The binder covers a largely helical, hydrophobic face of a DUF3368 domain-containing protein from Cyanophyceae. Isoleucine, leucine and phenylalanine side chains make up much of this surface, with charged residues around them.

Target sequence: MIDEQLGRQIAIEHNLKITGILGILIEAKRQGFIPLVKPILDDLINIAQFWVNPSLYNRILSIVRES

The starting design is a minibinder with three helices: SEEEAFRRFIKKMFKELVPVFTEEEREQAKLAFAYIYVYFTPPYELTKEEYRERIREAIEEIEEIMEEVEEEIEEEEEEEEEEEEE

Predicted structure:
């Protein structure tokens, strides 16, 4: 219980606004719903006006190996 | 079907994230699910206006799914509270 709460606290502290989006996009690619994360992430930023700092943007694409 | 698999994906992901989501993060997740859905479902080559309409429709449908998850969680919490009061 404490370890589970601590793990969630750490995830929140690393990037509160985008942490859930990161997990959703990564898992969607892993399960085969999308072939690439980048086009969707770009649309979220440019059309839905998500704010994603450049460091996080590059980190997301590095995790899914699209950079 | 792929749509049923995606519905299960939404429910699983959202149920795991609800305890830590703010209202802003909930809205962002809804938009992410909507854009993913439209991206992987036909038709693929949409005009800009058709794309916006499909996103809007997807947002409404995904909100319903997310509300179902929230109701399921509330029902589980009520059942736990009733058992603890004994």
């Amino acid at each position: 219980m404490i370890d589970e709460q601590l793990g969630r606290q750490i995830a929140i502290e690393h990037n509160l606004k985008i942490t859930g989006i990161l997990g959703i996009l990564i898992e969607a690619k892993r399960q085969g719903f999308i072939p690439l994360v980048k086009p969707i992430l770009d649309d979220l930023i440019n059309i839905a006006q998500f704010w994603v700092n450049p460091s996080l943007y590059n980190r997301i694409l590095s995790i899914v190996r699209e950079s | 079907s792929e749509e049923e698999a995606f519905r299960r994906f939404i429910k699983k992901m959202f149920k795991e994230l609800v305890p830590v989501f703010t209202e802003e993060e909930r809205e962002q997740a809804k938009l992410a699910f909507a854009y993913i859905y439209v991206y992987f479902t036909p038709p693929y080559e949409l005009t800009k206006e058709e794309y916006r309409e499909r996103i809007r429709e997807a947002i409404e449908e995904i909100e319903e799914i997310m509300e179902e998850v929230e109701e399921e969680i509330e029902e589980e919490e009520e059942e736990e509270e009733e058992e603890e009061e004994e």

Nothing here is measured in a lab; every structure and outcome is a computer model's prediction. Each mutant is compared with its parent, the best design so far. Substitutions are always in the binder, and the residues they touch belong to the target.

## Mutant 1

What happens with p.Phe6Met, p.Glu25Phe, p.Phe33Leu and p.Tyr39Ile? The binder's Phe6 rests on target Phe33, Glu25 grazes Leu16 and Lys17, its own Phe33 meets Ile24, and Tyr39 covers Ile34, Pro35, Pro39 and Ile40.

By the model, this mutant is far less likely to bind. It cannot be placed reliably, so its contacts are unknown. Removing three aromatic rings at once may cost too much packing.

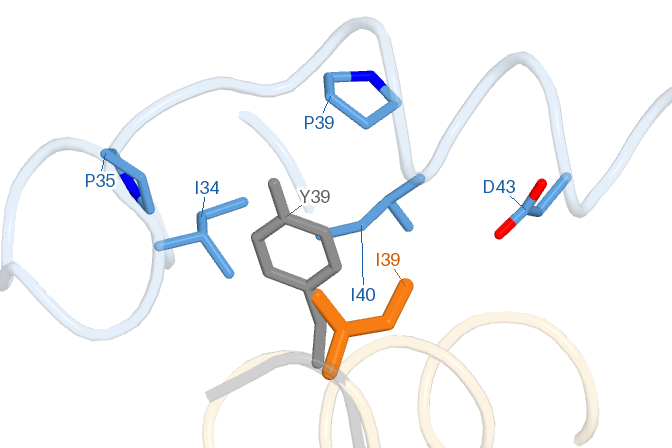
p.Tyr39Ile is overlaid on the parent's pose near target Ile34, Pro35, Pro39 and Ile40, with the old side chain gray, the new orange and target residues blue. These views use one predicted model apiece and draw its polar contacts as dashes; the text counts only contacts that most of the models share.

## Mutant 2

How do p.Val20Ile, p.Phe21Leu, p.Ala32Val and p.Glu75Lys fare? In the binder's loop, Val20 touches Arg8 and Phe21 touches Gly20. Ala32, in helix 2, meets Ile21, while Glu75 has no lasting contact.

The model finds binding more likely, and this mutant becomes the parent. Ile20 brushes Lys17, Leu21 meets Ile21, and Val32 reaches Ile24, Leu25, Leu44 and Phe50. Valine's two extra methyl groups plausibly fill a hydrophobic hollow, though the loop changes may contribute.

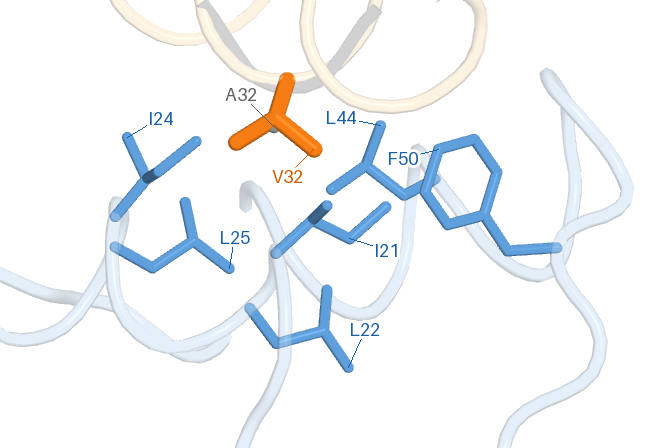
p.Ala32Val is shown among target Ile21, Ile24, Leu25, Leu44 and Phe50.

## Mutant 3

What comes of p.Ala5Gln and p.Gln28Leu? Ala5 lies against target Phe33, and Gln28 against Phe50.

This pair is less likely to bind, by the model, and is dropped. Both new side chains keep the same partners, so the contacts leave the decline unexplained.

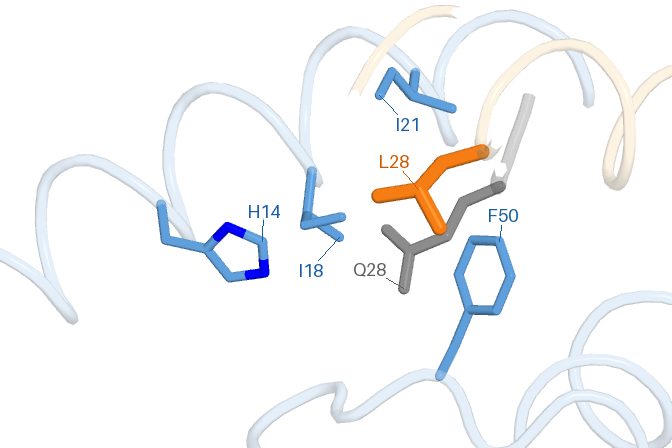
p.Gln28Leu is shown with target His14, Ile18, Ile21 and Phe50.

## Mutant 4

Where do p.Glu3Arg, p.Leu31Asn and p.Tyr35Thr lead? Glu3 has no regular partner, Leu31 touches Phe50, and Tyr35 spans Asp43, Leu44 and Ala48.

Binding becomes far less likely in the model, so the parent stays. Asn31 shifts to Ala48, Thr35 touches only Ile40, and binder Tyr39 gives up Pro35 while hydrogen-bonding to Asp43. Threonine is probably too short to cover the ring's patch.

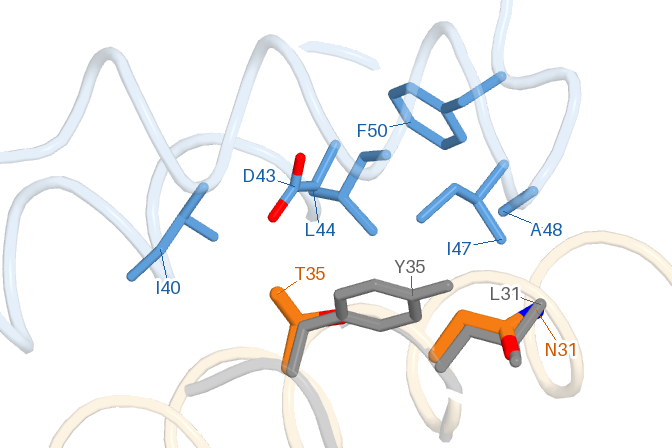
p.Tyr35Thr and p.Leu31Asn appear beside target Ile40, Asp43, Leu44, Ala48 and Phe50.

## Mutant 5

What if p.Ala5Gln, p.Phe6Met and p.Gln28Leu come together? Ala5 and Phe6 share target Phe33, and Gln28 touches Phe50.

The model judges this mutant less likely to bind, and it is set aside. Gln5 and Met6 keep Phe33, and Leu28 adds Ile21, but binder Val32 loses Phe50. The decline echoes mutant 3, pointing to one or both shared substitutions.

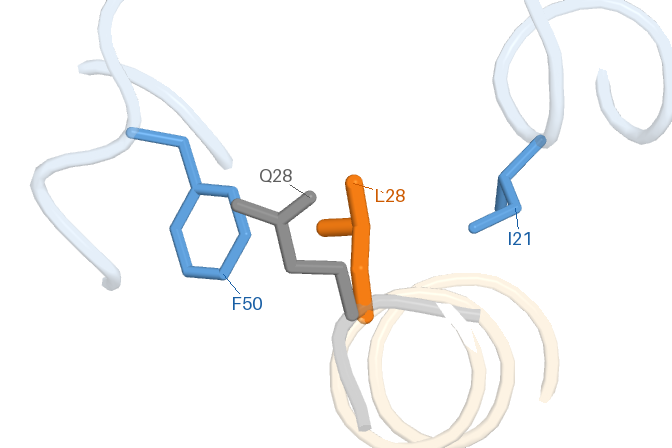
p.Gln28Leu is drawn with target Ile21 and Phe50.

## Mutant 6

What is the effect of p.Tyr35Thr with p.Tyr51Arg? Tyr35 covers Asp43, Leu44 and Ala48. Tyr51, in helix 3, hydrogen-bonds to Asp43 and leans on Ile47.

The mutant is predicted to be less likely to bind than the parent, which remains. Arg51 forms a salt bridge with Asp43, and binder Arg52 picks up Ile47, but Thr35 again reaches only Ile40. The charge pair apparently cannot replace the packing of two rings.

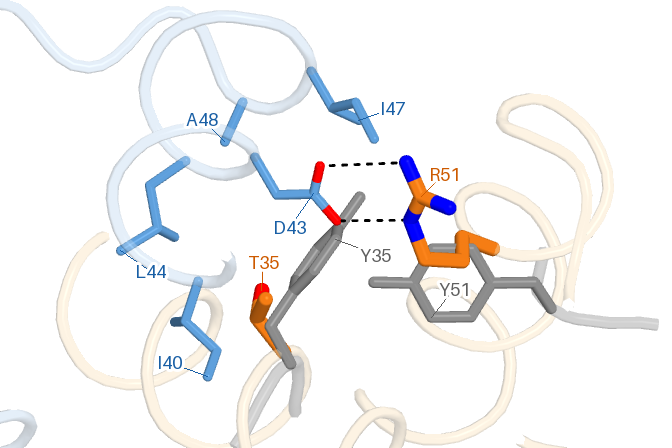
p.Tyr35Thr and p.Tyr51Arg appear with target Ile40, Asp43, Leu44 and Ile47.

## Mutant 7

How does the binder respond to p.Val18Ala and p.Leu31Asn? Val18 makes no consistent target contact, and Leu31 rests on Phe50.

It is more likely to bind, by the model, and both substitutions carry forward. Ala18 stays off the target and Asn31 still meets Phe50, so the contacts offer no explanation. The result does suggest that Asn31 is not the main problem in mutant 4.

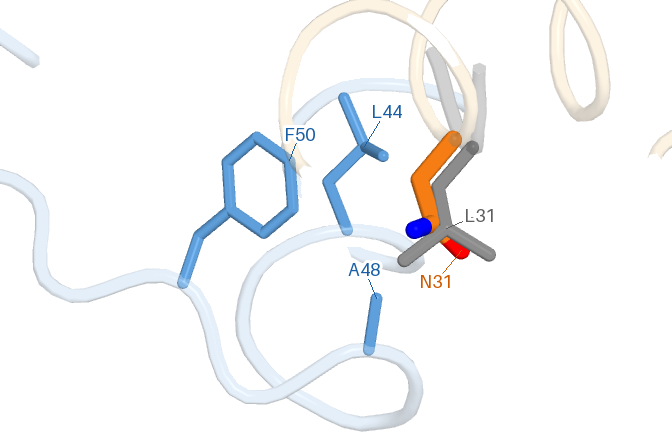
p.Leu31Asn is shown near target Leu44, Ala48 and Phe50.

## Mutant 8

What follows from p.Leu21Ser, p.Asn31Phe, p.Tyr39Arg and p.Phe40Leu? Leu21 touches Ile21, Asn31 touches Phe50, Tyr39 covers Ile34, Pro35, Pro39 and Ile40, and Phe40 meets target Phe33.

The modelled chance of binding falls, and the parent stays. Phe31 and Leu40 keep their partners, while Arg39 trades Ile34 and Pro35 for a salt bridge with Asp43. Small, polar Ser21 loses touch with the target, and binder Leu17 and Ile36 also shed contacts. Thinner hydrophobic packing may be responsible.

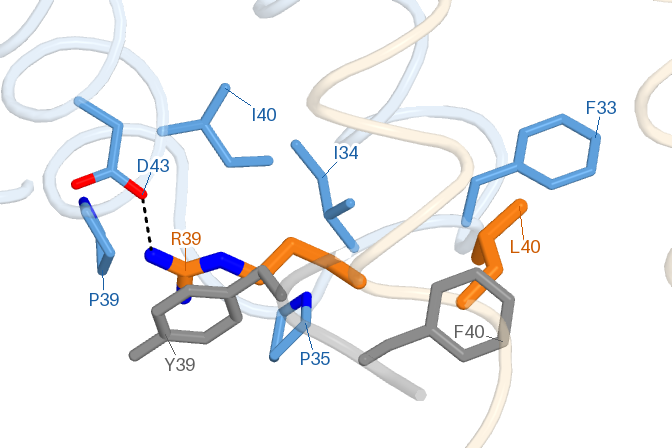
p.Tyr39Arg and p.Phe40Leu appear with target Phe33, Pro39, Ile40 and Asp43.

## Mutant 9

What do p.Gln28Tyr, p.Asn31Trp and p.Ile36Val do? Gln28 and Asn31 both touch Phe50, while Ile36 sits against Ile24, Leu25 and Ala28.

They leave the binder less likely to bind in the model and are discarded. The two large rings gain no partner beyond Phe50, and Val36 retains only Ala28. Shortening the side chain at 36 may leave a gap over the hydrophobic surface.

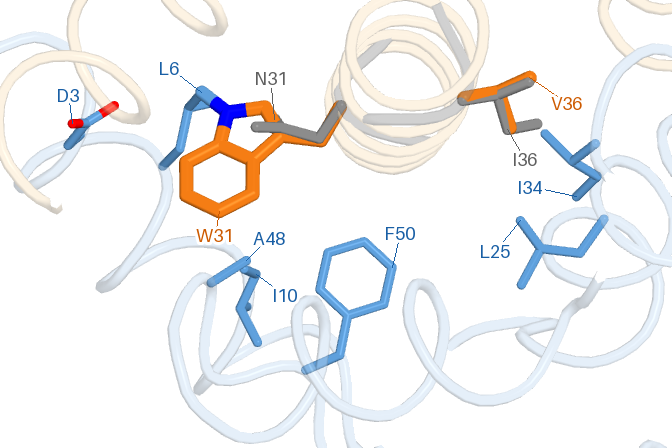
p.Ile36Val and p.Asn31Trp appear near target Leu25, Ala48 and Phe50, with the parent overlaid on the mutant's pose.

## Mutant 10

How do p.Tyr35Thr, p.Tyr39Arg and p.Glu70Leu combine? The two tyrosines cover target residues from Ile34 to Ala48, whereas Glu70 has no stable contact.

The model makes this mutant far less likely to bind, so nothing is kept. Both Thr35 and Arg39 settle on Ile40, Arg39 pairs with Asp43, and binder Asn31 and Val32 lose Phe50. A third decline with Thr35 strengthens the case for a large side chain there.

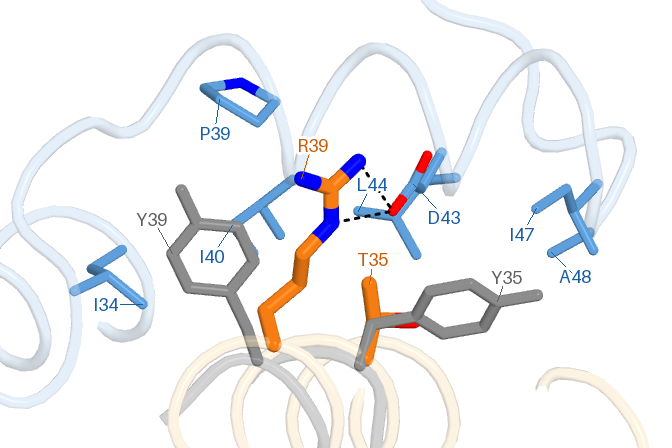
p.Tyr39Arg and p.Tyr35Thr are drawn with target Pro39, Ile40, Asp43 and Leu44.

## Mutant 11

What results from p.Glu2Leu, p.Asn31Ile, p.Val32Tyr and p.Phe40Leu? Glu2 skims target Phe33, Phe40 rests on it, Asn31 meets Phe50, and Val32 nestles among Ile24, Leu25, Leu44 and Phe50.

Binding is predicted to be much less likely, and the parent stands. Leu2 and Leu40 touch Phe33, and Ile31 keeps Phe50. Tyr32 exchanges Ile24 and Leu25 for Ile21 and Leu22, suggesting that its ring overfills the hollow valine occupies.

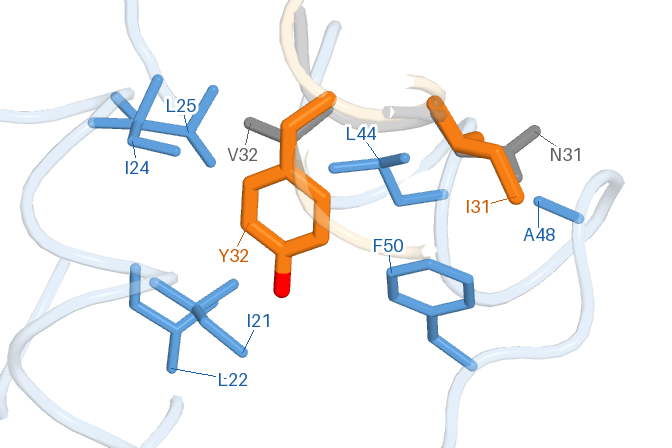
p.Val32Tyr and p.Asn31Ile appear among target Ile21, Leu22, Leu44 and Phe50.

## Mutant 12

What about p.Phe9Met, p.Glu25Asp and p.Tyr35Phe? Phe9, in helix 1, spreads over Ile24, Glu27, Ala28, Gln31 and Phe33. Glu25 touches Ile21, and Tyr35 covers Asp43, Leu44 and Ala48.

By the model, the mutant is far less likely to bind and goes no further. Asp25 gains a salt bridge with Lys17 and Phe35 adds Ile47, but Met9 loses Ile24 and Glu27. Flexible methionine may be a poor replacement for a broad ring, although the lost hydroxyl at 35 could also matter.

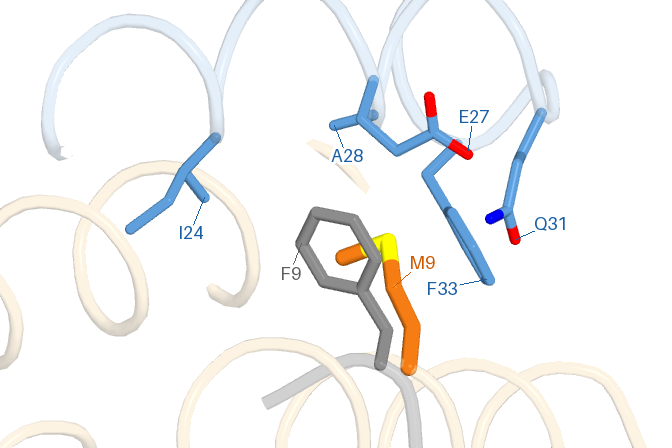
p.Phe9Met is shown against target Ile24, Glu27, Ala28, Gln31 and Phe33.

## Mutant 13

How do p.Ala5Gln, p.Phe6Met, p.Tyr39Arg and p.Glu78Ala compare? Ala5 and Phe6 touch target Phe33, Tyr39 covers Ile34, Pro35, Pro39 and Ile40, and Glu78 has no steady partner.

This mutant is about as likely to bind as the parent, by the model, and does not replace it. Gln5 and Met6 keep Phe33. Arg39 holds Pro39 and Ile40 and pairs with Asp43, perhaps offsetting the lost ring. Arginine therefore seems unlikely to explain mutants 8 and 10 by itself.

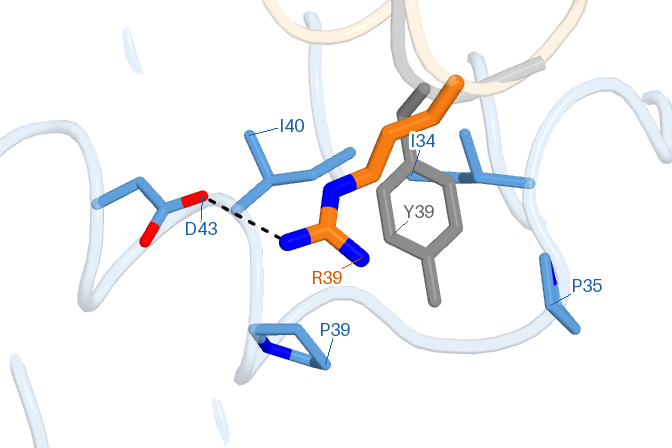
p.Tyr39Arg is drawn with target Ile34, Pro35, Pro39, Ile40 and Asp43.

## Mutant 14

What changes with p.Glu25Asp, p.Gln28Glu, p.Phe33Tyr and p.Tyr51Met? Glu25 touches Ile21, Gln28 touches Phe50, and binder Phe33 touches Ile24. Tyr51 meets Ile47 and hydrogen-bonds to Asp43.

The predicted likelihood of binding drops sharply, and the parent is retained. The first three positions keep their partners, but Met51 loses Ile47 and the hydrogen bond, only grazing Asp43. Placing a charge at 28 and a hydroxyl at 33 against hydrophobic residues may add to the cost.

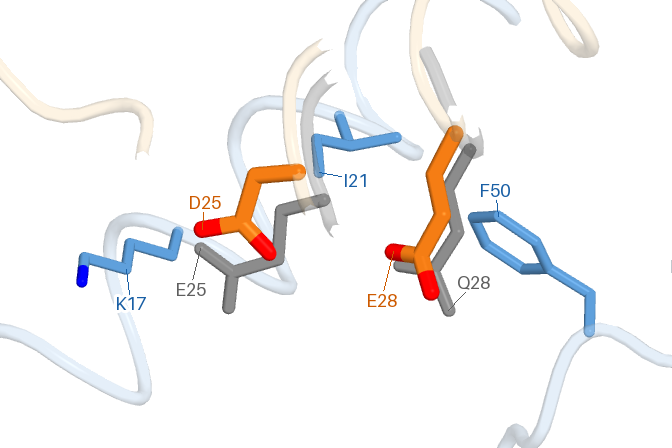
p.Glu25Asp and p.Gln28Glu appear with target Lys17, Ile21 and Phe50.

## Mutant 15

What do p.Leu17Tyr, p.Thr22Phe, p.Glu25Arg and p.Ile36Ser bring? Leu17 lies on Gly20 and Ile24, Thr22 brushes Lys17, Glu25 touches Ile21, and Ile36 meets Ile24, Leu25 and Ala28.

This mutant is far less likely to bind, by the model, and is dropped. No dependable pose emerges, so reasons are tentative: Ser36 removes hydrophobic bulk, and Arg25 may repel target Lys17.

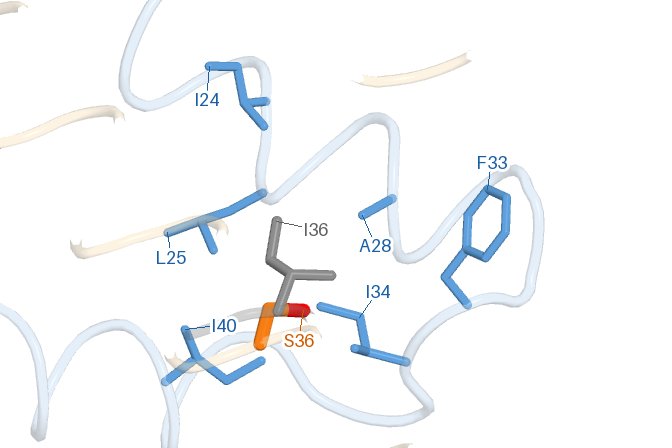
p.Ile36Ser is overlaid on the parent's pose near target Ile24, Leu25 and Ala28.

## Mutant 16

Where do p.Phe6Met and p.Glu60Asp leave the binder? Phe6 rests on target Phe33, and Glu60 has no persistent contact.

The model finds it about equally likely to bind, so the parent continues. Met6 keeps Phe33, while binder Tyr39 swaps Ile34 and Pro35 for a hydrogen bond to Asp43. Position 6 apparently accepts either hydrophobic side chain.

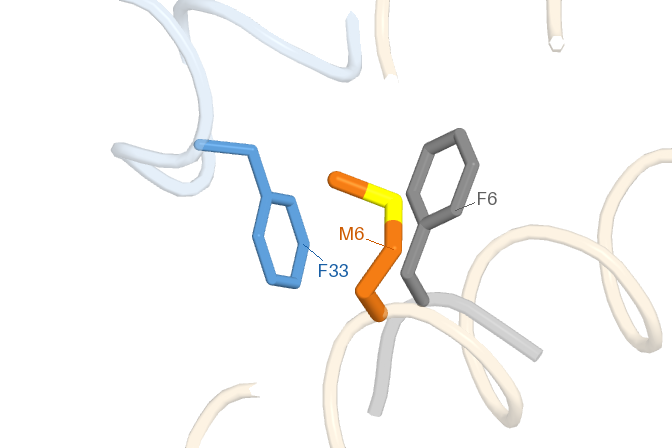
p.Phe6Met is shown beside target Phe33.

## Mutant 17

What is the result of p.Phe6Met, p.Thr22Ser and p.Gln28Leu? Phe6 touches target Phe33, Thr22 skims Lys17, and Gln28 touches Phe50.

The mutant is more likely to bind, by the model, and becomes the parent. Met6 and Ser22 keep their partners. Leu28 now reaches Ile18, Ile21, Leu22 and Phe50, and binder Glu25 gains a hydrogen bond to His14. Leucine plausibly suits this hydrophobic cluster, but it also appears in mutants 3 and 5, which decline. Those carry Gln5, reach fewer residues from position 28 and have an earlier parent, so any benefit seems to depend on context.

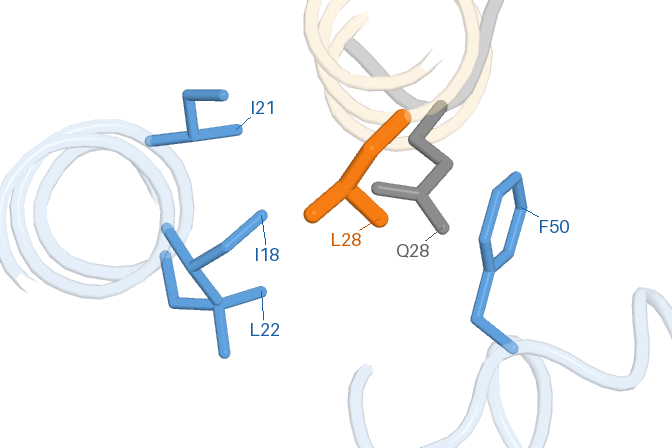
p.Gln28Leu is shown among target Ile18, Ile21, Leu22 and Phe50.

## Mutant 18

How do p.Phe9Trp, p.Met13Trp and p.Glu25Gln perform? Phe9 covers Ile24, Glu27, Ala28, Gln31 and Phe33, and Met13 meets Ile24 and Glu27. Glu25 hydrogen-bonds to His14 and forms a salt bridge with Lys17.

In the model, binding becomes far less likely, and the parent stays. The tryptophans gain no partners, neutral Gln25 loses both polar bonds, and binder Ala5, Leu17 and Ile20 lose contacts. Crowding along helix 1 and the missing charge are both plausible causes.

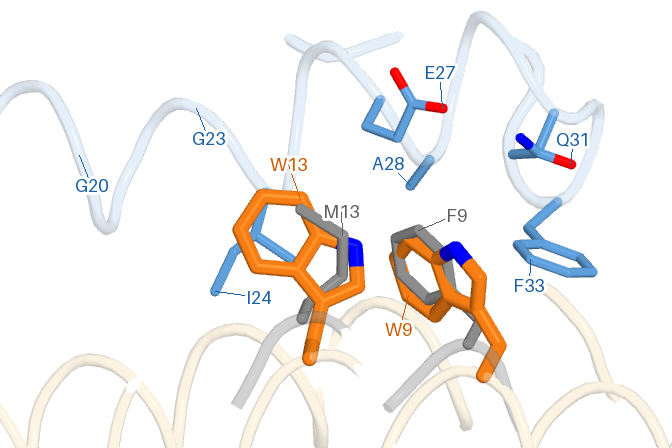
p.Phe9Trp and p.Met13Trp appear with target Ile24, Glu27, Ala28, Gln31 and Phe33.

## The resulting interface

The best design is mutant 17, which also carries the substitutions of mutants 2 and 7. By the model, it is far more likely to bind than the starting design, and its interface is confidently predicted.

Its sequence is: SEEEAMRRFIKKMFKELAPILSEEERELAKNVFAYIYVYFTPPYELTKEEYRERIREAIEEIEEIMEEVEEEIEKEEEEEEEEEEE

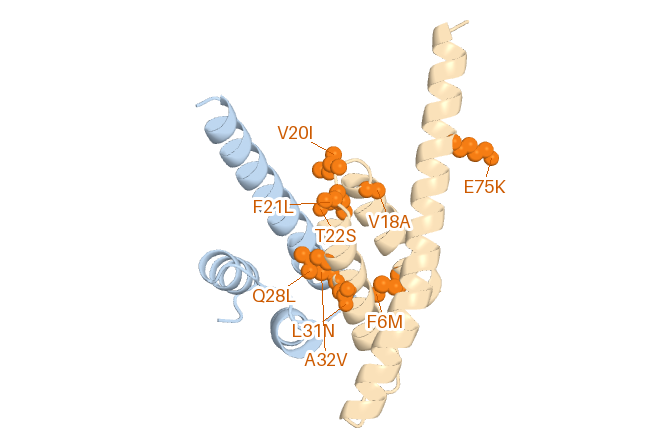
The final complex shows the target in pale blue, the binder in pale orange and side chains changed from the start as orange spheres.

Because every mutant combines substitutions, preferences at single positions are inferences. The predictions favor a hydrophobic face on helix 2: leucine at binder position 28 against target Ile18, Ile21, Leu22 and Phe50, compact valine at 32 against Ile24, Leu25 and Leu44, and phenylalanine at 33 and isoleucine at 36 over Ile24, Leu25 and Ala28. Phenylalanine at 9 anchors helix 1, and leucine at 21 covers target Ile21.

Around this core, they favor tyrosines at 35 and 51 near target Asp43, and glutamate at 25 facing His14 and Lys17. Position 6 accepts phenylalanine or methionine, 31 accepts asparagine, and 39 can take tyrosine or arginine.

The predictions argue against shrinking 35 or 36, putting bulky rings at 13 or 32, and replacing Phe9 or Tyr51. On this surface, a new salt bridge does not reliably repay lost hydrophobic packing.